Side chains at the interface of a nanobody and a cytidylyltransferase

The target was 2-C-methyl-D-erythritol 4-phosphate cytidylyltransferase from Prochlorococcus marinus: MHFLIPAAGSGSRMKAGKNKLLIDLEGESLIYWTLKSVFSASSTNWVGIIGQPKDKELLLNSAKNFAHKVHWINGGDTRQESVFNGLKALPKDAEKVLIHDGARCLINPELIDQCANQLDQNEAVILATKVTDTIKIVDNEGFIKETPDRNYLWAAQTPQGFLVDRLKKAHTMAIDKNWKVTDDASLFEMLNWKVKIIEGTYSNIKITSPIDLKIAKLFVKNSTPS

The starting binder was a nanobody: QVQLVESGGGLVQAGGSLRLSCAASGFTVSGRSSGWYRQAPGKQRELVAAIASRGLTFYADFVKGRFTISRGNAKNTVYLQMNSLSVEDTAVYYCATDGEAEGGGLAELYWGQGTQVTVSS

The predicted pose of the binder on its target:
Amino acid sequence: MHFLIPAAGSGSRMKAGKNKLLIDLEGESLIYWTLKSVFSASSTNWVGIIGQPKDKELLLNSAKNFAHKVHWINGGDTRQESVFNGLKALPKDAEKVLIHDGARCLINPELIDQCANQLDQNEAVILATKVTDTIKIVDNEGFIKETPDRNYLWAAQTPQGFLVDRLKKAHTMAIDKNWKVTDDASLFEMLNWKVKIIEGTYSNIKITSPIDLKIAKLFVKNSTPS
Amino acid sequence: QVQLVESGGGLVQAGGSLRLSCAASGFTVSGRSSGWYRQAPGKQRELVAAIASRGLTFYADFVKGRFTISRGNAKNTVYLQMNSLSVEDTAVYYCATDGEAEGGGLAELYWGQGTQVTVSS
Repeated sequence: MHFLIPAAGSGSRMKAGKNKLLIDLEGESLIYWTLKSVFSASSTNWVGIIGQPKDKELLLNSAKNFAHKVHWINGGDTRQESVFNGLKALPKDAEKVLIHDGARCLINPELIDQCANQLDQNEAVILATKVTDTIKIVDNEGFIKETPDRNYLWAAQTPQGFLVDRLKKAHTMAIDKNWKVTDDASLFEMLNWKVKIIEGTYSNIKITSPIDLKIAKLFVKNSTPS
Repeated sequence: QVQLVESGGGLVQAGGSLRLSCAASGFTVSGRSSGWYRQAPGKQRELVAAIASRGLTFYADFVKGRFTISRGNAKNTVYLQMNSLSVEDTAVYYCATDGEAEGGGLAELYWGQGTQVTVSS
């Protein structure tokens, strides 16, 4: 299984040393914890980190013993462009890829392996959790339009897994059609290609704020080595 | 203009209850992580409770079972229900919510001005 870890943030707008993946969590960087989980999964064979050149030295230094096991890939201006750069940098014989956000450092290695296994029978798979809040669809003026049945609503996570040839084709078509997406599964959906859900965990949070960091600290302190 | 305003603090006897409210304006609390922090005199500000962007809640060990954080999206407000209060809960309570992130960095927090909670024995 090949892995791509987007770590470029907003591209050229990101100041050096301000990458949240460098932030300390219980003595190690966020990216270190992510790599620890990724390399603990039995299916992991190849890992690419997609980042800005200005962050390369800092990210690889903070990855410590994992630094010699990863491949560096220069990112683009967006997550979508960074992922496409990563896809082009994969070995020519790569058949399946997992895309995993570097800020999801609490991912369970067993869920990684479940995603990899599902790609034997599916062209695309994502982790997702059931929505617990009531969701409202709102119009441009801020008035509630409808309330979807939340029994059919899921919040997307990563890893997201794909057949490499299919995902490359989807990204190429997105460039031609000028499609902008926030995750890779959306490209499959826009092409009417099927994406399977695997139920993830609520602890697989994406760290975006100091509040999220405090939450992650509690999980790391209470966890045993896997 | 972005603003968080806390209310509902005050003086309460030990064993009593208070409900803190944090009203947001200039942005929405839905889909953002929010938290309640407290600071007693001479102590560092500490997290009391958090509600993640997807609704998962977390509590500091000293709070377990006594407090409940919630988010009222219709009123654009974050709440902290505090039950079984003790003198050790006396502090200024601050609301915080995710602000804007720059590039690949963490979001900065929007902070309220704080509301005093005083628990008498």

The site comprised a target helix from P210 to F219, the loop leading into it, an N-terminal stretch from about G9 to I23, and a patch around D133. The nanobody's CDR1, CDR2 and framework met the helix, while CDR3 lay between target K20 and T208. Numbering is sequential along each chain and follows no antibody scheme.

All structures and effects on binding described here came from computation, and none from experiment. Each mutant was made from, and compared with, the best nanobody so far, called the template. Mutations were always in the binder, and target residues are marked as such.

The first mutant was L56T/G103S. L56 in CDR2 had rested against target Y202, and G103 in CDR3 had grazed target G9, S10 and M14. Predicted affinity was essentially unchanged, and the template stayed. T56 still met the tyrosine, while S103 lay against target S10 and hydrogen-bonded to it through the backbone. Either these bonds added little or the two mutations offset each other.

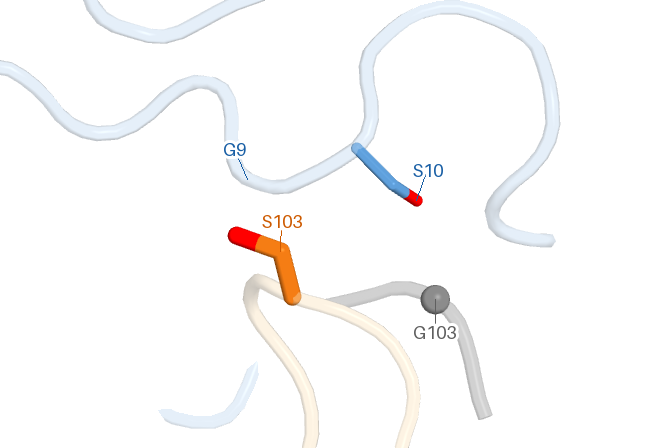
G103S is shown near target G9 and S10, with the old side chain gray, the new one orange and target residues blue. These views use one predicted model apiece and draw its polar contacts as dashes; the description keeps to bonds found in a majority of the models.

L106N changed a CDR3 leucine nestled among target K20, I23, T208, S209 and P210. It was computed to be strongly unfavorable and was dropped. No reliable binding pose emerged. Asparagine is close to leucine in size but polar, so this pocket probably called for a hydrophobic side chain.

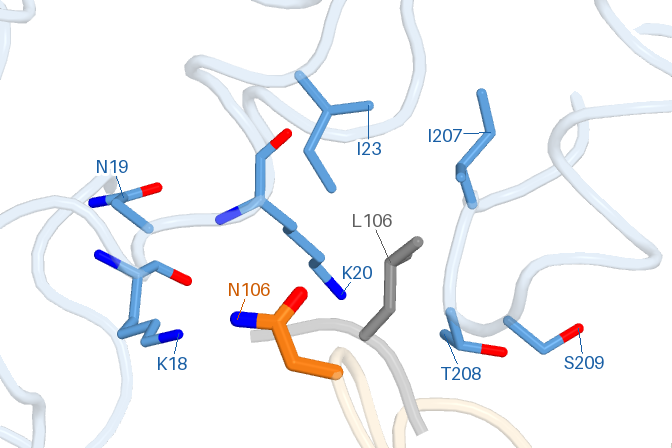
L106N is shown with target K20, I23, T208 and S209.

R54G removed a CDR2 arginine that had touched target A155 and made a backbone hydrogen bond to target T132. Predicted affinity was higher, and this mutant became the template. G54 only brushed target T132 and Y202, so the contacts did not explain the gain. Glycine may have let the loop turn more easily.

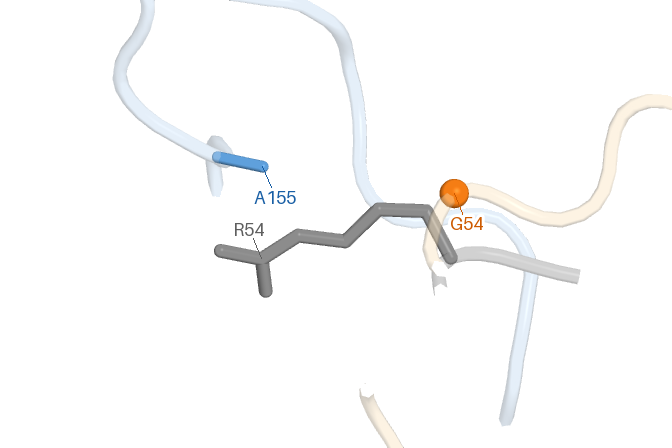
R54G is shown beside target A155.

S34T/G103V/L106I altered the pocket leucine along with S34 in CDR1 and G103, which had skimmed target I211 and S10, respectively. The combination was expected to hurt binding badly and was set aside. The complex could not be modelled with confidence. All three new residues branch at the beta carbon, which restricts the backbone, but none could be blamed individually.

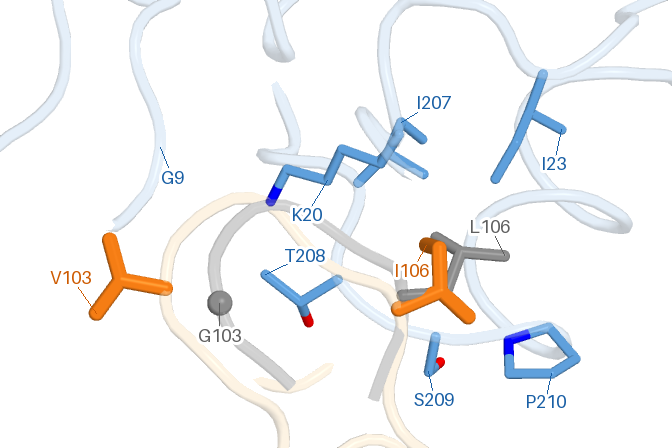
L106I and G103V are shown with target G9, K20, I23 and P210.

D98Y/L106F replaced the same leucine and CDR3 residue D98, which had hydrogen-bonded to target S209 near the like charge of target D212. Predicted affinity was far lower, and the template was retained. There was no trustworthy pose to inspect, though either aromatic ring might have been too bulky for its place.

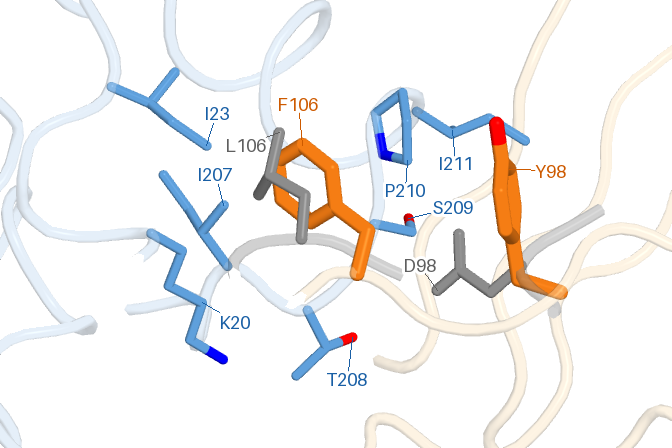
L106F and D98Y are shown with target I23, S209, P210 and I211.

S33L/G35I changed CDR1, where S33 had contacted target I211 and hydrogen-bonded to target D212, and G35 had just reached that isoleucine. The pair was computed to be highly unfavorable and was not kept. The nanobody had no dependable placement. Loss of the serine's hydrogen bond and crowding against the helix were both plausible causes.

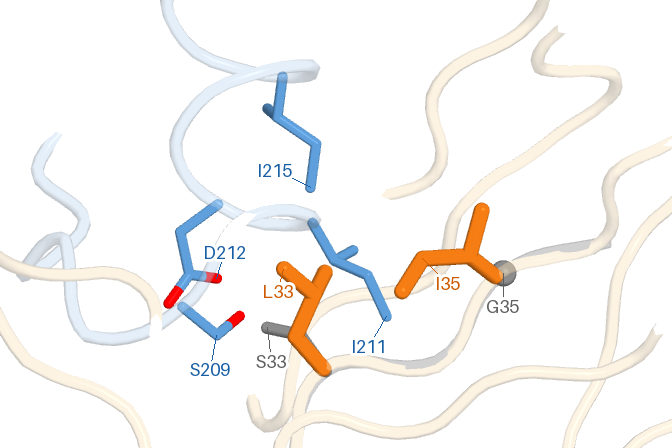
S33L and G35I are shown with target I211, D212 and I215.

G103Y/G105E gave side chains to two CDR3 glycines. G103 had lightly touched target S10, and G105 target M14, K18 and K20. The change was expected to help, and both mutations entered the template. Y103 lay against target G9 and R79 and formed a main-chain hydrogen bond with target S10, while E105 leaned on target M14. Covering more surface probably helped, although this mutant alone could not divide the credit.

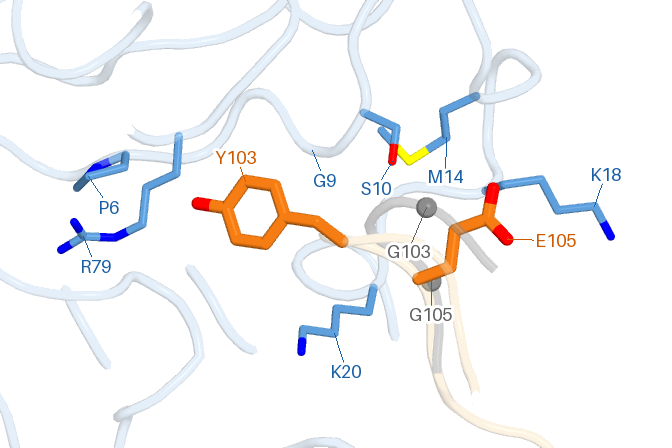
G103Y and G105E are shown with target G9, S10, M14 and R79.

L109I swapped a CDR3 leucine, seated on target P210 and I211, for its isomer. Predicted affinity fell sharply, so leucine stayed. I109 touched the same residues, and binder D98 gained contact with target S209, leaving the loss unexplained. Perhaps the start of the helix demanded a shape that a beta-branched side chain could not supply.

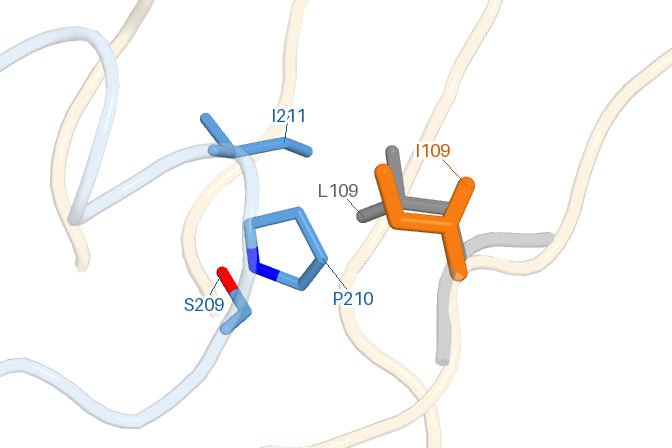
L109I is shown against target S209, P210 and I211.

E102S shortened a CDR3 glutamate at the fringe of target S10 and R13. The mutation was computed to be neutral and was not carried forward. S102 kept only a glancing contact with the serine, suggesting that the glutamate contributed little in this template.

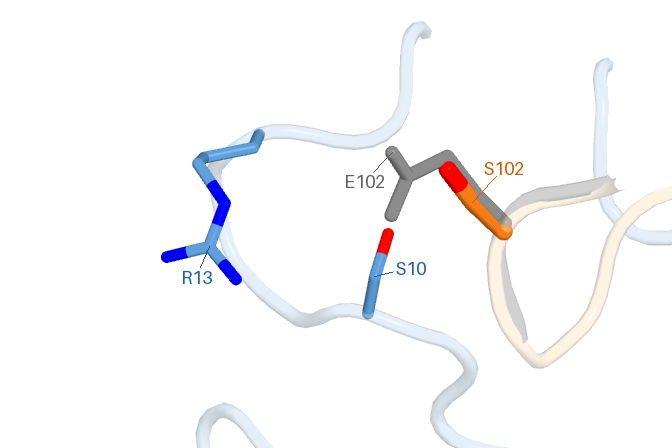
E102S is shown near target S10 and R13.

G104V replaced a CDR3 glycine whose backbone had hydrogen-bonded to that of target K20. It was expected to hurt, and glycine was retained. V104 preserved the bond and added contacts with target A7, A8 and G9. Binder Y103, however, gained contacts with target P6 and K20 while losing its main-chain bond to target S10. Accommodating valine apparently rearranged the loop at a cost greater than the new packing repaid.

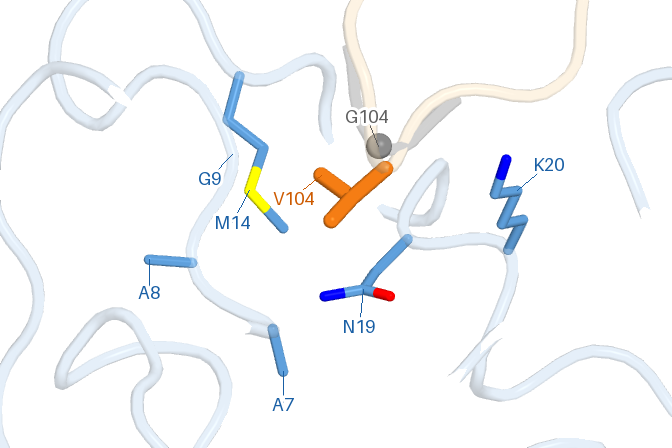
G104V is shown with target A7, A8, G9 and K20.

S34M lengthened the CDR1 serine that had skimmed target I211. This was computed to be favorable, and the template took up methionine. M34 itself still hardly met the target, but binder D98 gained contact with target S209, and binder E102 with target R13. The benefit was therefore probably indirect, perhaps a small shift in the loops.

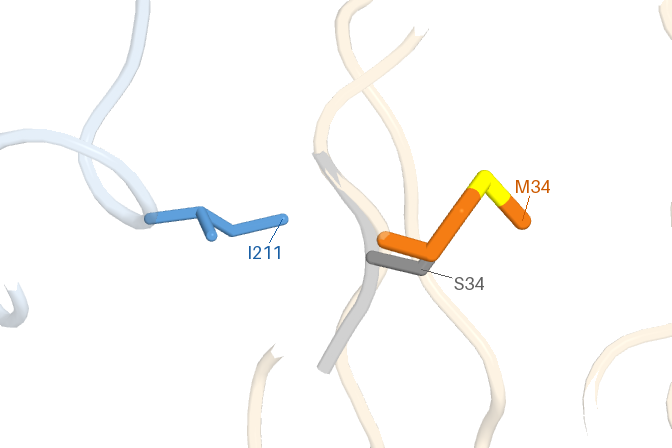
S34M is shown beside target I211.

Y103G removed the tyrosine that had covered target G9, S10 and R79 and bonded to the serine's backbone. Predicted affinity was much lower, and Y103 remained in the template. G103 made only faint contacts, binder E102 lost a hydrogen bond to target S10, and binder E105 moved from target M14 and K18 to G17. This single mutation isolated the tyrosine's importance. Since S103 had earlier made the backbone bond without a net gain, the ring likely mattered, both for packing and for positioning its neighbors.

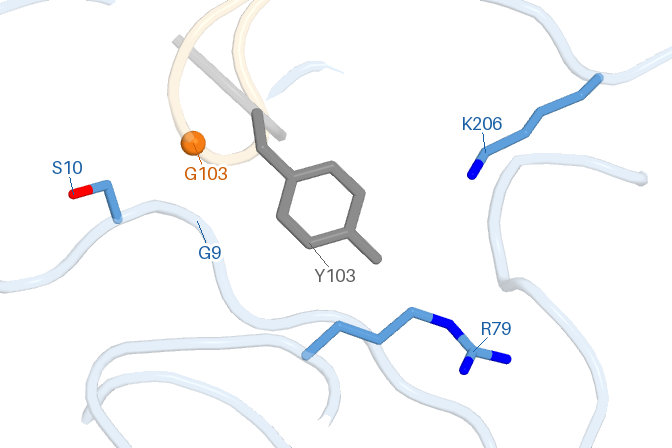
Y103G is shown with target G9, S10 and R79.

M34S/F58A/D98S touched every CDR. M34 had been marginally in contact with target I211, F58 had rested on target L218, and D98 had hydrogen-bonded to target T208 and S209, close to target D212. Together the mutations were expected to help, and all three passed into the template. A58 met target I215, binder L56 gained target I205, and S34 and S98 made only light contact. Relief of repulsion between the aspartates, or a closer fit with alanine, could have accounted for the gain, but neither was tested alone. Methionine at 34 was evidently dispensable in this combination.

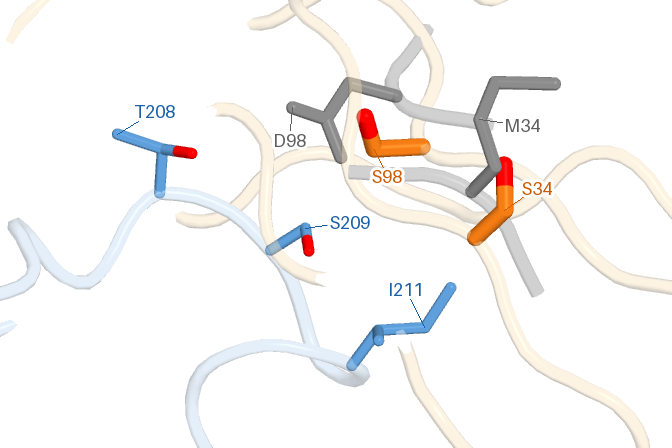
D98S and M34S are shown with target T208, S209 and I211.

S34D/G104D/A107L changed the serine near target I211 and two CDR3 residues with main-chain bonds: G104 to target K20, and A107 to target T208. The alanine had also touched target S209. The set was computed to be very unfavorable and was discarded. D34 remained peripheral, D104 touched the lysine without the backbone bond, and L107 kept its bond but lost the serine contact. Binder Y103 again lost its main-chain bond to target S10, making position 104 a suspect without clearing the others.

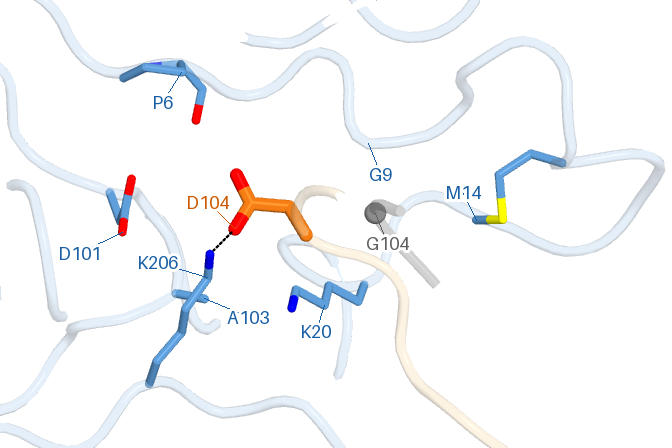
G104D is shown with target G9, M14 and K20.

In S33K/G104Y, the outgoing serine had contacted target I211 and D212, and the glycine had bonded to target K20. Predicted affinity dropped steeply, leaving the template unchanged. Yet K33 formed a salt bridge with target D212 and a hydrogen bond to target T208, and Y104 kept its backbone bond while reaching target G9 and N19. Losses elsewhere may have outweighed these additions: binder Y103 gave up its main-chain bond to target S10, binder E102 its salt bridge with target R13, and binder L56 its contact with target I205.

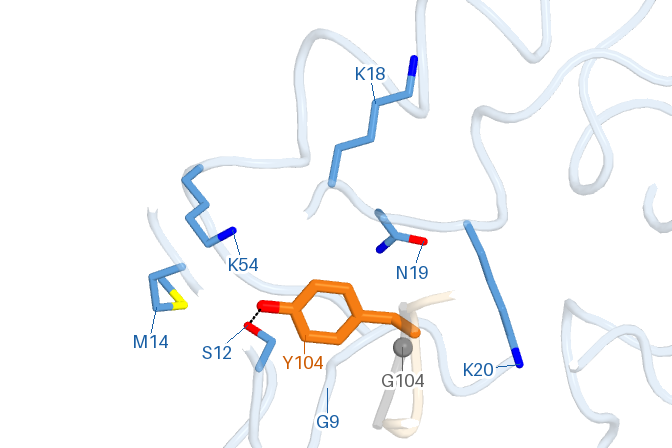
G104Y is shown with target G9, N19 and K20.

E105Q took the charge off a residue lying against target M14 and K18. It was expected to make little difference, and glutamate stayed. Q105 merely brushed target K18, K20 and T208, suggesting that neither charge nor close packing was essential here.

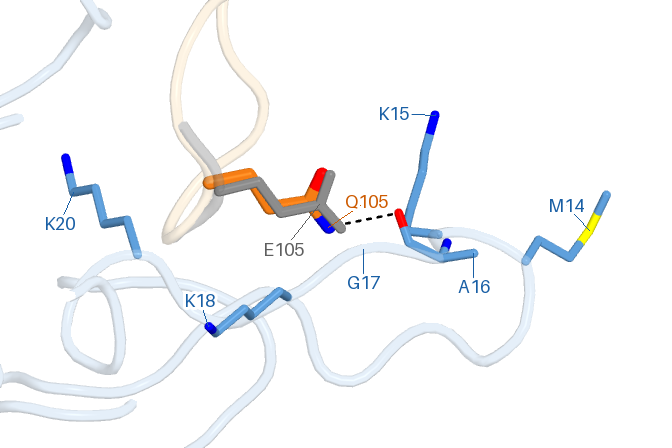
E105Q is shown with target M14, K18 and K20.

The best design in the series carried R54G/F58A/D98S/G103Y/G105E, and its predicted affinity was far higher than that of the start, with a confidently modelled interface. Its sequence was: QVQLVESGGGLVQAGGSLRLSCAASGFTVSGRSSGWYRQAPGKQRELVAAIASGGLTAYADFVKGRFTISRGNAKNTVYLQMNSLSVEDTAVYYCATSGEAEYGELAELYWGQGTQVTVSS

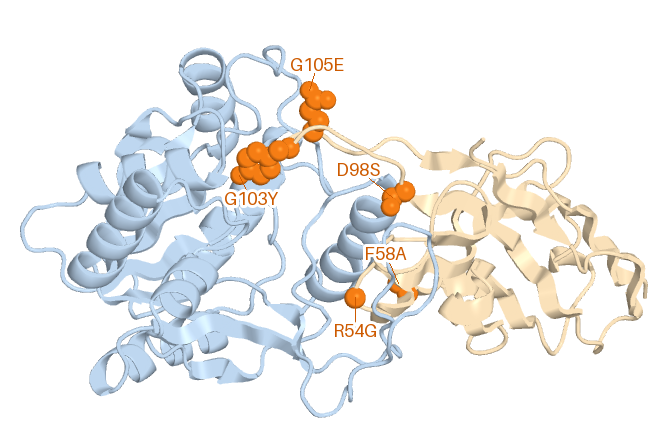
The whole complex is shown with the target pale blue, the binder pale orange and side chains differing from the start as orange spheres.

The predictions favored a binder whose CDR3 carried much of the interface: leucine at 106 among target I23 and T208 to P210, leucine at 109 on target P210 and I211, and tyrosine at 103 against target G9 and R79. Main-chain bonds from binder Y103, G104 and A107 to target S10, K20 and T208, respectively, appeared to pin this loop. Glycine was preferred at 104, where every mutant with a side chain disturbed Y103, whereas 102 and 105 tolerated neutral polar substitutes.

Along the target helix the predictions favored small binder residues, S33 bonded to target D212, uncharged S98 nearby and A58 on target I215, although these positions were only varied in combinations. Glycine was preferred to arginine at 54. Binder L56 covered target Y202, I205 and F219, while the unvaried L47 and A50 met the helix and R71 and N73 engaged target D133. The predictions argued against replacing either CDR3 leucine, even with an isomer, stripping the ring from 103, or adding bulk at 104 and possibly 33, however attractive the new contacts looked.